The target is a bacterial protein containing a PilZ domain, a fold best known for sensing the messenger cyclic di-GMP. The site lies mostly on beta strands, with neighbouring loops contributing at the edges. The binder is a nanobody, numbered sequentially along its chain. All the structures and binding effects here are computed, and none has been measured.

Target sequence: MADSVDSMEKRRHQRRKVKITALLKMGIYLSGRGYAKDISLSGMCLVAPNLFKFIKQSQINDYLGAHIRIMFPSHALTVTGTLVRIDSAKGEGALAITNTSNDDAWQNICSG

Starting nanobody: EVQLVESGGGLVQAGGSLRLSCVASGIHERQSSGAWYRQPPGNERDWVATIMNRMIHMADSVKGRFTVSRDNAKNTLYLQMNSLEPEDTATYYCWDGQTTIWGQGTLVTVSS

Co-folded model of the target and the binder:
Amino acid sequence: MADSVDSMEKRRHQRRKVKITALLKMGIYLSGRGYAKDISLSGMCLVAPNLFKFIKQSQINDYLGAHIRIMFPSHALTVTGTLVRIDSAKGEGALAITNTSNDDAWQNICSG
Amino acid sequence: EVQLVESGGGLVQAGGSLRLSCVASGIHERQSSGAWYRQPPGNERDWVATIMNRMIHMADSVKGRFTVSRDNAKNTLYLQMNSLEPEDTATYYCWDGQTTIWGQGTLVTVSS
């Protein structure tokens, strides 16, 4: 029982390296284009310099916990979550996923 | 429950123009984003264009010829297609970023 639960939790966080074009939205006015560089059932890392490089180091804590919406055009899929880390120098952000427009499709993309 | 209805397709000669419309209806709140896809005869559905807030992202094959826009007051998404080529022949579908149910689409046929 404990091993089975631990195995499912490890698969939920297991990251698959990808390069999937992503369109990102935070709030009404902030949007950016980039790609997901790794994904899991519970999260992803996004590369979007046109969004994350413009967040000053002193502002990072103001954006942590912000809701972010990701559209993946190639898969007609939307994923929503909260920002948990920003690396403004690299133009990257990490997202904890809270919702998808199609959970089965997301699970299939993360498989592998 | 959002229902998407595409219109504006038809037969047009190569080099011509068409403007497609997508009206979203239902109880759902207006979305600030939308996308267009197309399915050529006998082929899979391909992404064409996305608008998210003020950001526009176009597939390479249509850049400079197609434009996407949205009229939030009318809850209508548009695709302006100029300099049409026979390879643009397809059924065109819109997507609001959330629904998993495609509309019937609108057929565009470009004759040489």

In the starting model, the nanobody's CDR2 lies across target Leu23, Lys25 and Ser31 to Arg33. Ser33 in CDR1 touches target Met71, CDR3 covers the stretch from Ala76 to Thr78, and framework residues Tyr37 and Trp47 meet target Pro73. This is our first working design.

## Step 1: S33N and R54L

Versus the working design, the variant with S33N in CDR1 and R54L in CDR2 is predicted to be the weaker binder. Ser33 rests against target Met71, while Arg54 has no stable partner. The variant cannot be placed reliably on the target, so neither edit can be singled out, and both are dropped.

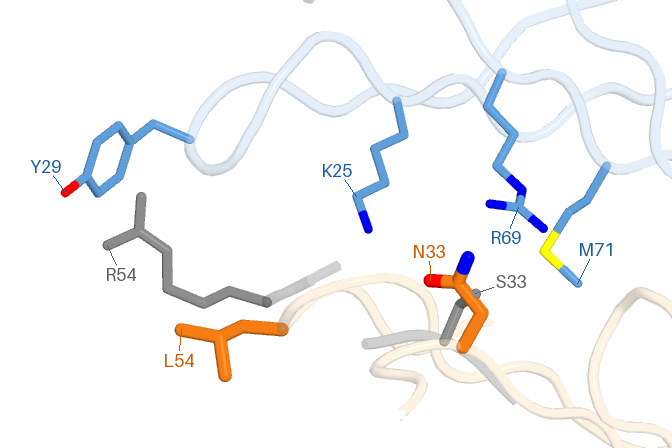
S33N and R54L near target Lys25, Tyr29, Arg69 and Met71, with old side chains gray, new ones orange and target residues blue. Throughout, dashed lines are the polar contacts of just the one model drawn; the description keeps to bonds found in a majority of the models.

## Step 2: S33K

If S33K is tested, it should come out far behind the working design. No trustworthy complex emerges, but the surroundings suggest a reason: lysine brings a positive charge up to the target's nonpolar Met71, close to the already positive Arg69. Ser33 stays.

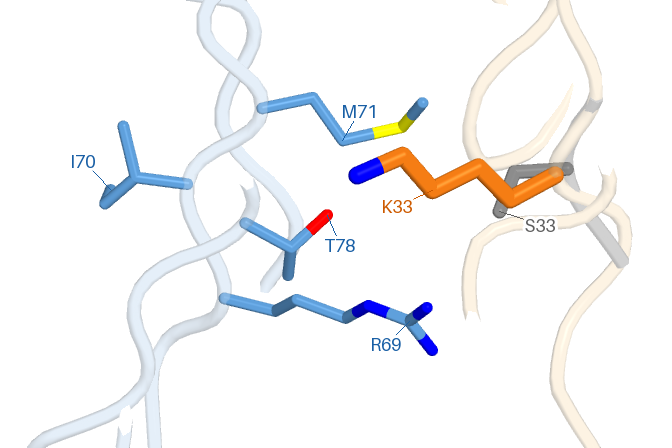
S33K overlaid on the earlier pose, beside target Arg69, Met71 and Thr78.

## Step 3: Q98M

When Q98M is introduced in CDR3, the predicted complex is about as tight as before. Gln98 only grazes target Arg69 and Ser101, and methionine only grazes Ser101. A residue this peripheral probably has little to gain from being greasier, and we keep glutamine.

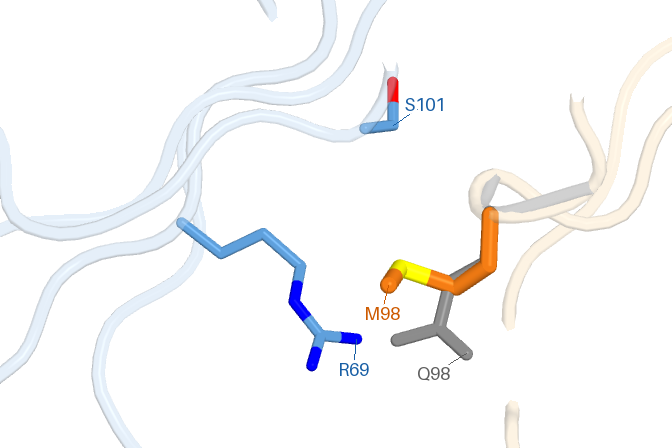
Q98M near target Arg69 and Ser101.

## Step 4: H57Q and W95L

Against the working design, the H57Q and W95L variant is predicted to be the weaker binder. His57 in CDR2 leans on target Leu23 and hydrogen-bonds to Arg33, while Trp95 in CDR3 spans target Met71, Ala76 and Leu77. Both rings give way to smaller side chains, which plausibly cover less surface, though the new pose is too uncertain to confirm it. Neither edit is kept.

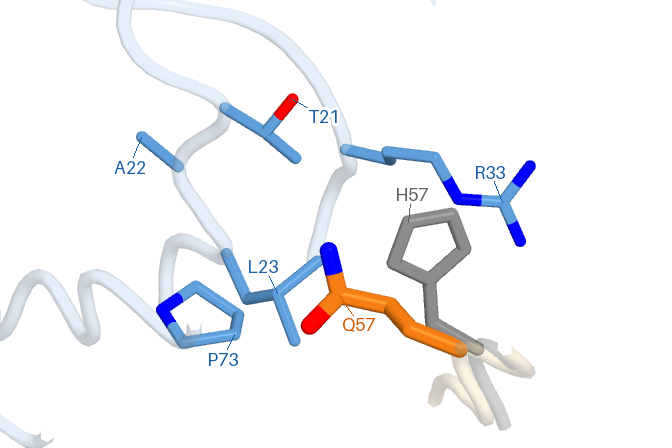
H57Q overlaid on the earlier pose, near target Leu23, Arg33 and Pro73.

## Step 5: T50F and G97N

Tested together, T50F and G97N should fall well behind the working design. Thr50 in CDR2 sits against target Leu23 and Met71, and the backbone of Gly97 in CDR3 hydrogen-bonds to target Thr78. Extra bulk could crowd either spot, but the variant has no dependable pose to tell us which. Both are discarded.

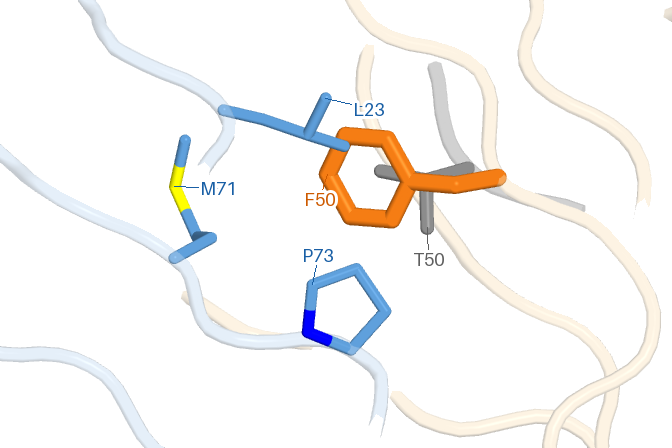
T50F among target Leu23, Met71 and Pro73.

## Step 6: T50I

With T50I alone, the complex is predicted to be tighter. Isoleucine keeps threonine's contacts with target Leu23 and Met71 and also reaches Pro73, so it may fill this nonpolar patch better. The neighbours adjust: the binder's Tyr37 stops packing against Pro73, and its Asn53 trades a hydrogen bond to target Lys25 for one to the Leu30 backbone. Ile50 joins the working design.

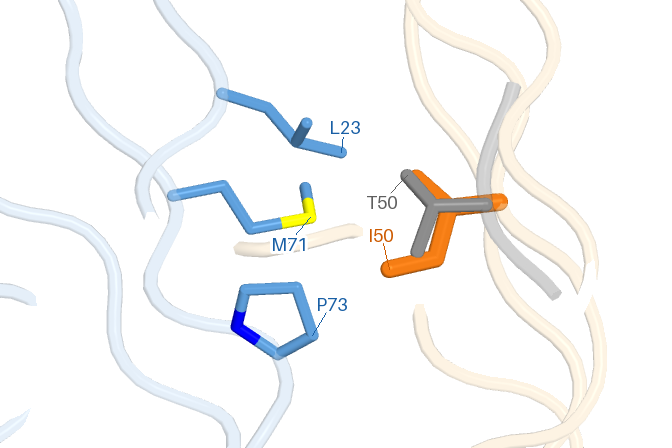
T50I among target Leu23, Met71 and Pro73.

## Step 7: I56T and T100H

Compared with the new working design, the I56T and T100H variant is expected to be a much weaker binder. Ile56 in CDR2 makes a backbone hydrogen bond to target Arg33, and Thr100 in CDR3 touches target Asn102. The variant has no convincing placement, and the old contacts do not explain the loss. We keep neither edit.

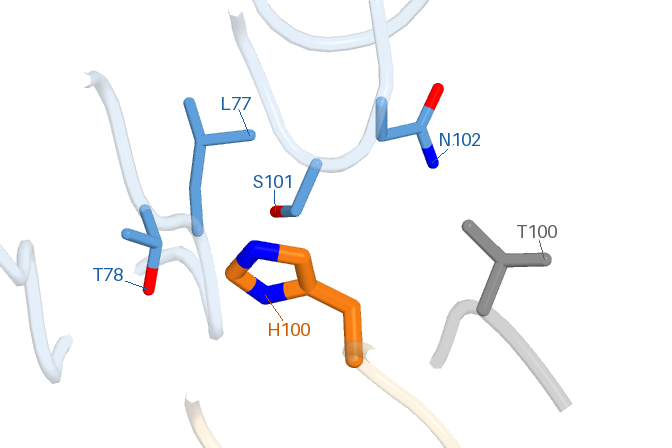
T100H overlaid on the earlier pose, near target Thr78, Ser101 and Asn102.

## Step 8: S33L and N53D

If S33L and N53D are tested, they should come out ahead of the working design. Ser33 by now only brushes target Lys25 and Met71, whereas leucine settles against Met71 and Arg69. In CDR2, Asn53 hydrogen-bonds to the target backbone at Gly27 and Leu30, and aspartate exchanges those bonds for a salt bridge with Lys25. The binder's Trp95 also picks up target Thr78. Better packing and complementary charge could each account for the gain, and both edits go forward.

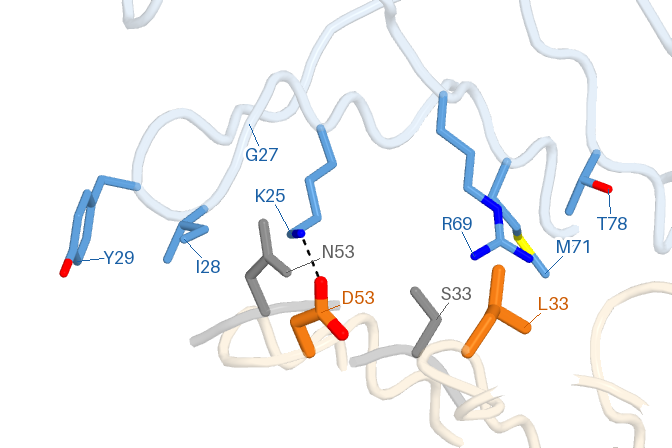
N53D and S33L near target Lys25, Gly27, Arg69 and Met71.

## Step 9: I50T and M55D

When I50T and M55D are introduced, the modelled complex is tighter. Met55 in CDR2 lies over target Leu23, Ser31 and Gly32, while aspartate forms a salt bridge with Lys25 and a hydrogen bond to Ser31. The restored Thr50 touches only Leu23, but the binder's Tyr37 now packs against the Met71 and Pro73 that Ile50 had covered.

Since isoleucine was favored earlier, I suspect the new charge drives the gain, though no variant isolates it. Both edits are adopted. In this working design, with Asp55 on Lys25, the binder's Asp53 pairs with target Arg69.

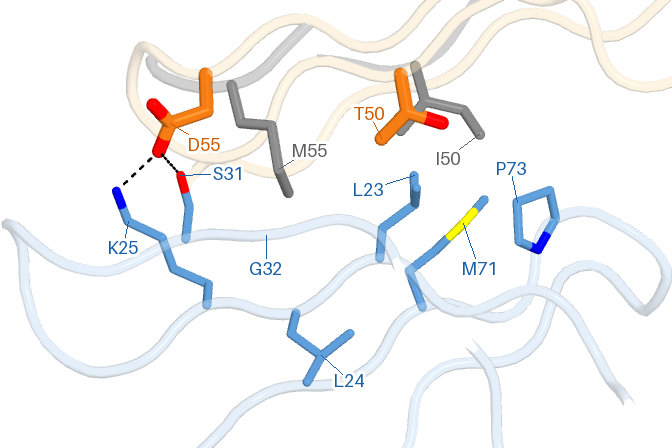
M55D and I50T near target Leu23, Lys25, Ser31, Met71 and Pro73.

## Step 10: L33Y and H57Y

Versus the working design, the L33Y and H57Y variant is predicted to bind far more weakly. Tyr33 touches target Met71 as leucine does, and Tyr57 adds Arg33 to histidine's contact with Leu23. Elsewhere, however, the binder's Tyr37 loses Met71, Met52 loses Arg69, and Asp55 no longer packs against Ser31. The larger rings may be holding their neighbours off the surface. Both are dropped.

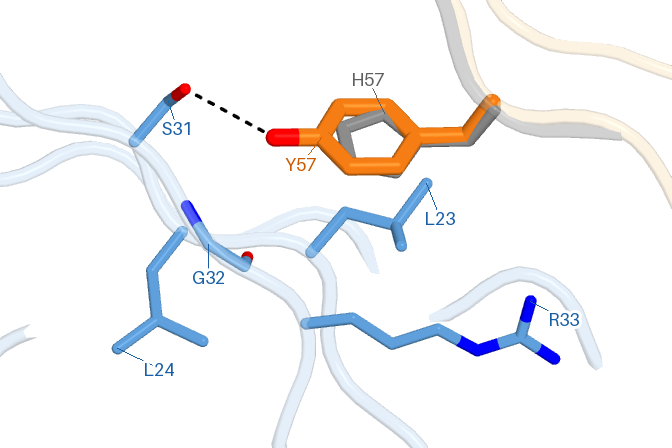
H57Y beside target Leu23, Gly32 and Arg33.

## Step 11: T50V

Put to the test, T50V should trail the working design. Valine swaps threonine's hydroxyl for a methyl and adds target Met71 to the Leu23 contact. The binder's Met52 also gains Met71 but loses Lys25, and Tyr37 loses Met71. Isoleucine helped here in an earlier background, so the value of a nonpolar residue seems to depend on how its neighbours are arranged. Thr50 stays.

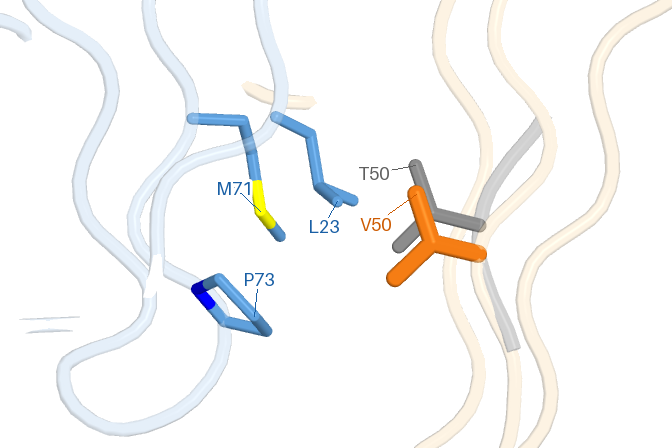
T50V among target Leu23, Met71 and Pro73.

## Step 12: D53Q and W95L

With D53Q and W95L, the predicted complex is much weaker. Glutamine lacks the charge for Asp53's salt bridge to target Arg69, and leucine is unlikely to match Trp95's reach over Met71, Ala76, Leu77 and Thr78. Either loss could matter, and no reliable pose is available to separate them. Neither edit goes forward.

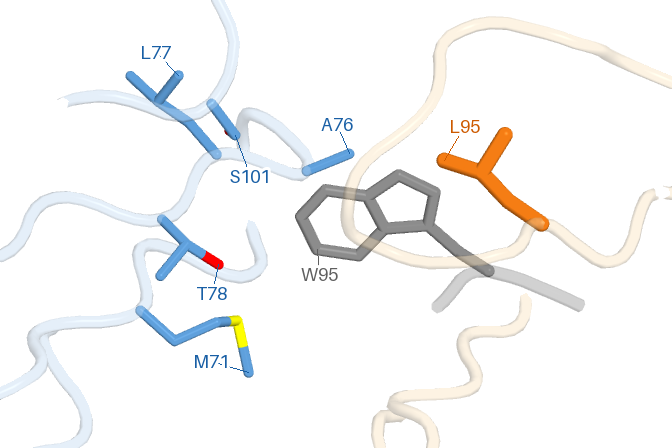
W95L near target Met71, Ala76, Leu77 and Thr78.

## Step 13: H57L and G97Q

Next to the working design, the H57L and G97Q variant is expected to be much the weaker binder. Leu57 keeps target Leu23 and adds Arg33, while Gln97 touches Met71 but lacks glycine's backbone hydrogen bond to Thr78. The nanobody shifts, and its Tyr37, Met52 and Asp53 lose their packing against Met71, Arg69 and Lys25 respectively. The new contacts apparently do not repay these losses, and both edits are dropped.

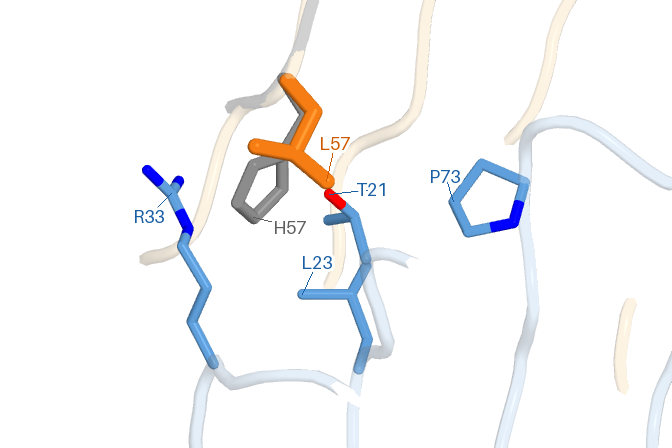
H57L near target Leu23, Arg33 and Pro73, with the old binder overlaid on the new pose.

## Step 14: T50N and H57K

If T50N and H57K are tested, they should finish far behind the working design. Thr50 and His57 both rest on target Leu23. In the variant, Asn50 meets Pro73 instead, Lys57 finds no lasting partner, and the nanobody docks differently. Leu23 is probably poor company for these strongly polar groups, and target Arg33 may repel the lysine. We keep neither.

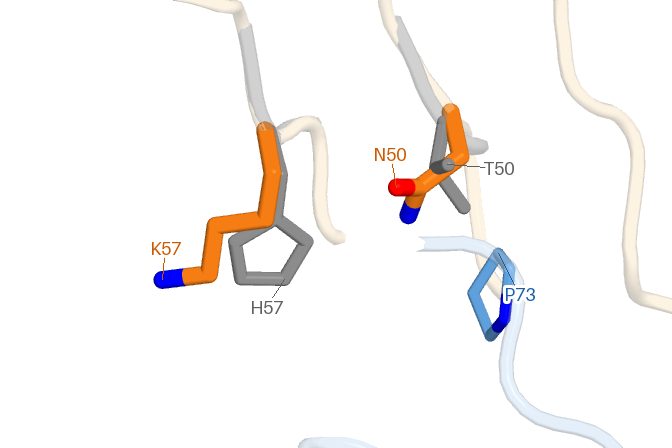
T50N and H57K with target Pro73, the old binder overlaid on the new pose.

## Step 15: L33M

When L33M is introduced, the computed binding is essentially no different. Methionine lies against target Met71 just as leucine does, although the binder's Met52 loses touch with Leu23. Either medium-sized aliphatic side chain seems to serve, and Leu33 remains.

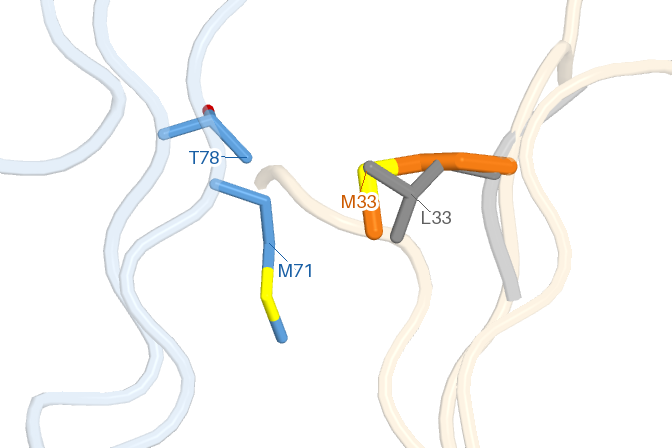
L33M beside target Met71 and Thr78.

## Step 16: T50Y and M52F

Versus the working design, the T50Y and M52F variant is predicted to be a far weaker binder. Both positions keep target Leu23, and Tyr50 adds Pro73. Phe52, however, abandons methionine's contacts with Lys25 and Arg69 for Ser31, Gly32 and Met71. The pose moves, and the salt bridges from the binder's Asp53 and Asp55 break, perhaps because the rings wedge CDR2 out of place. Both edits are discarded.

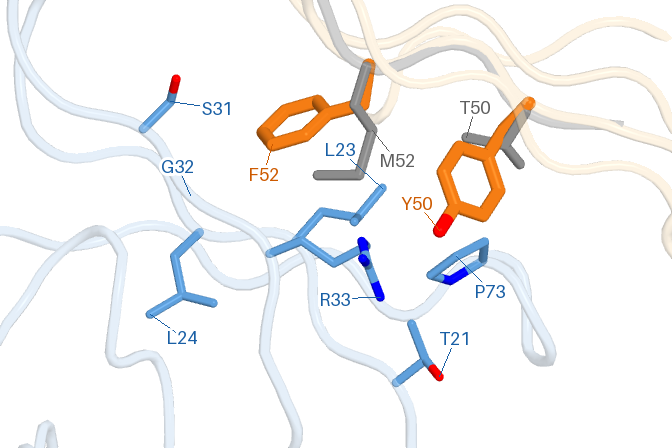
M52F and T50Y near target Leu23, Ser31, Gly32 and Pro73, with the old binder overlaid on the new pose.

## The final design

The best design overall comes from step 9 and differs from the start by S33L, N53D and M55D. It is predicted to bind far better than the starting nanobody, and its interface is modelled with confidence.

Final nanobody: EVQLVESGGGLVQAGGSLRLSCVASGIHERQSLGAWYRQPPGNERDWVATIMDRDIHMADSVKGRFTVSRDNAKNTLYLQMNSLEPEDTATYYCWDGQTTIWGQGTLVTVSS

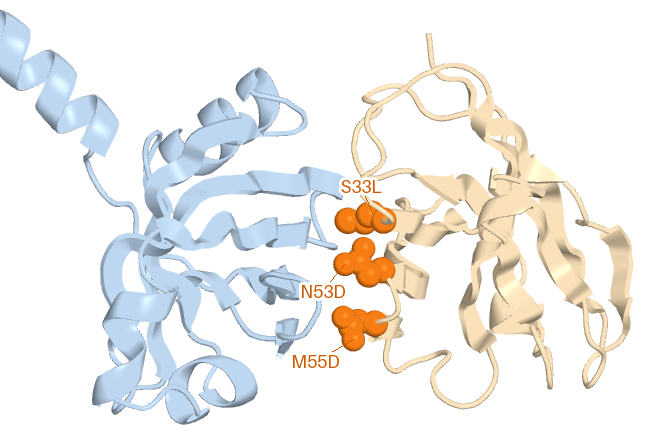
The final complex, with the target pale blue, the binder pale orange and the side chains that differ from the start as orange spheres.

## What this target wants

The predictions favor a closely fitted nonpolar centre with negative charge beside it. The binder's Asp53 and Asp55 answer target Arg69 and Lys25, although each arrived alongside another edit. Position 33 suits leucine or methionine against target Met71. Trp95 and the framework's Tyr37, Trp47 and Trp102 supply aromatic packing across target Met71, Pro73 and Ala76 to Thr78, while Gly97 bonds to Thr78 through its backbone. Around target Leu23, the models favor retaining Met52 and His57, with a compact, branched residue at 50, threonine in the final context.

The clearest thing to avoid is lysine at 33. Variants with aromatic rings at 33, 50 or 52, or with replacements for His57, Trp95 or Gly97, are also predicted to bind worse, though all were paired edits. On this surface, an added contact seems worthwhile only if the surrounding packing and salt bridges can accommodate it.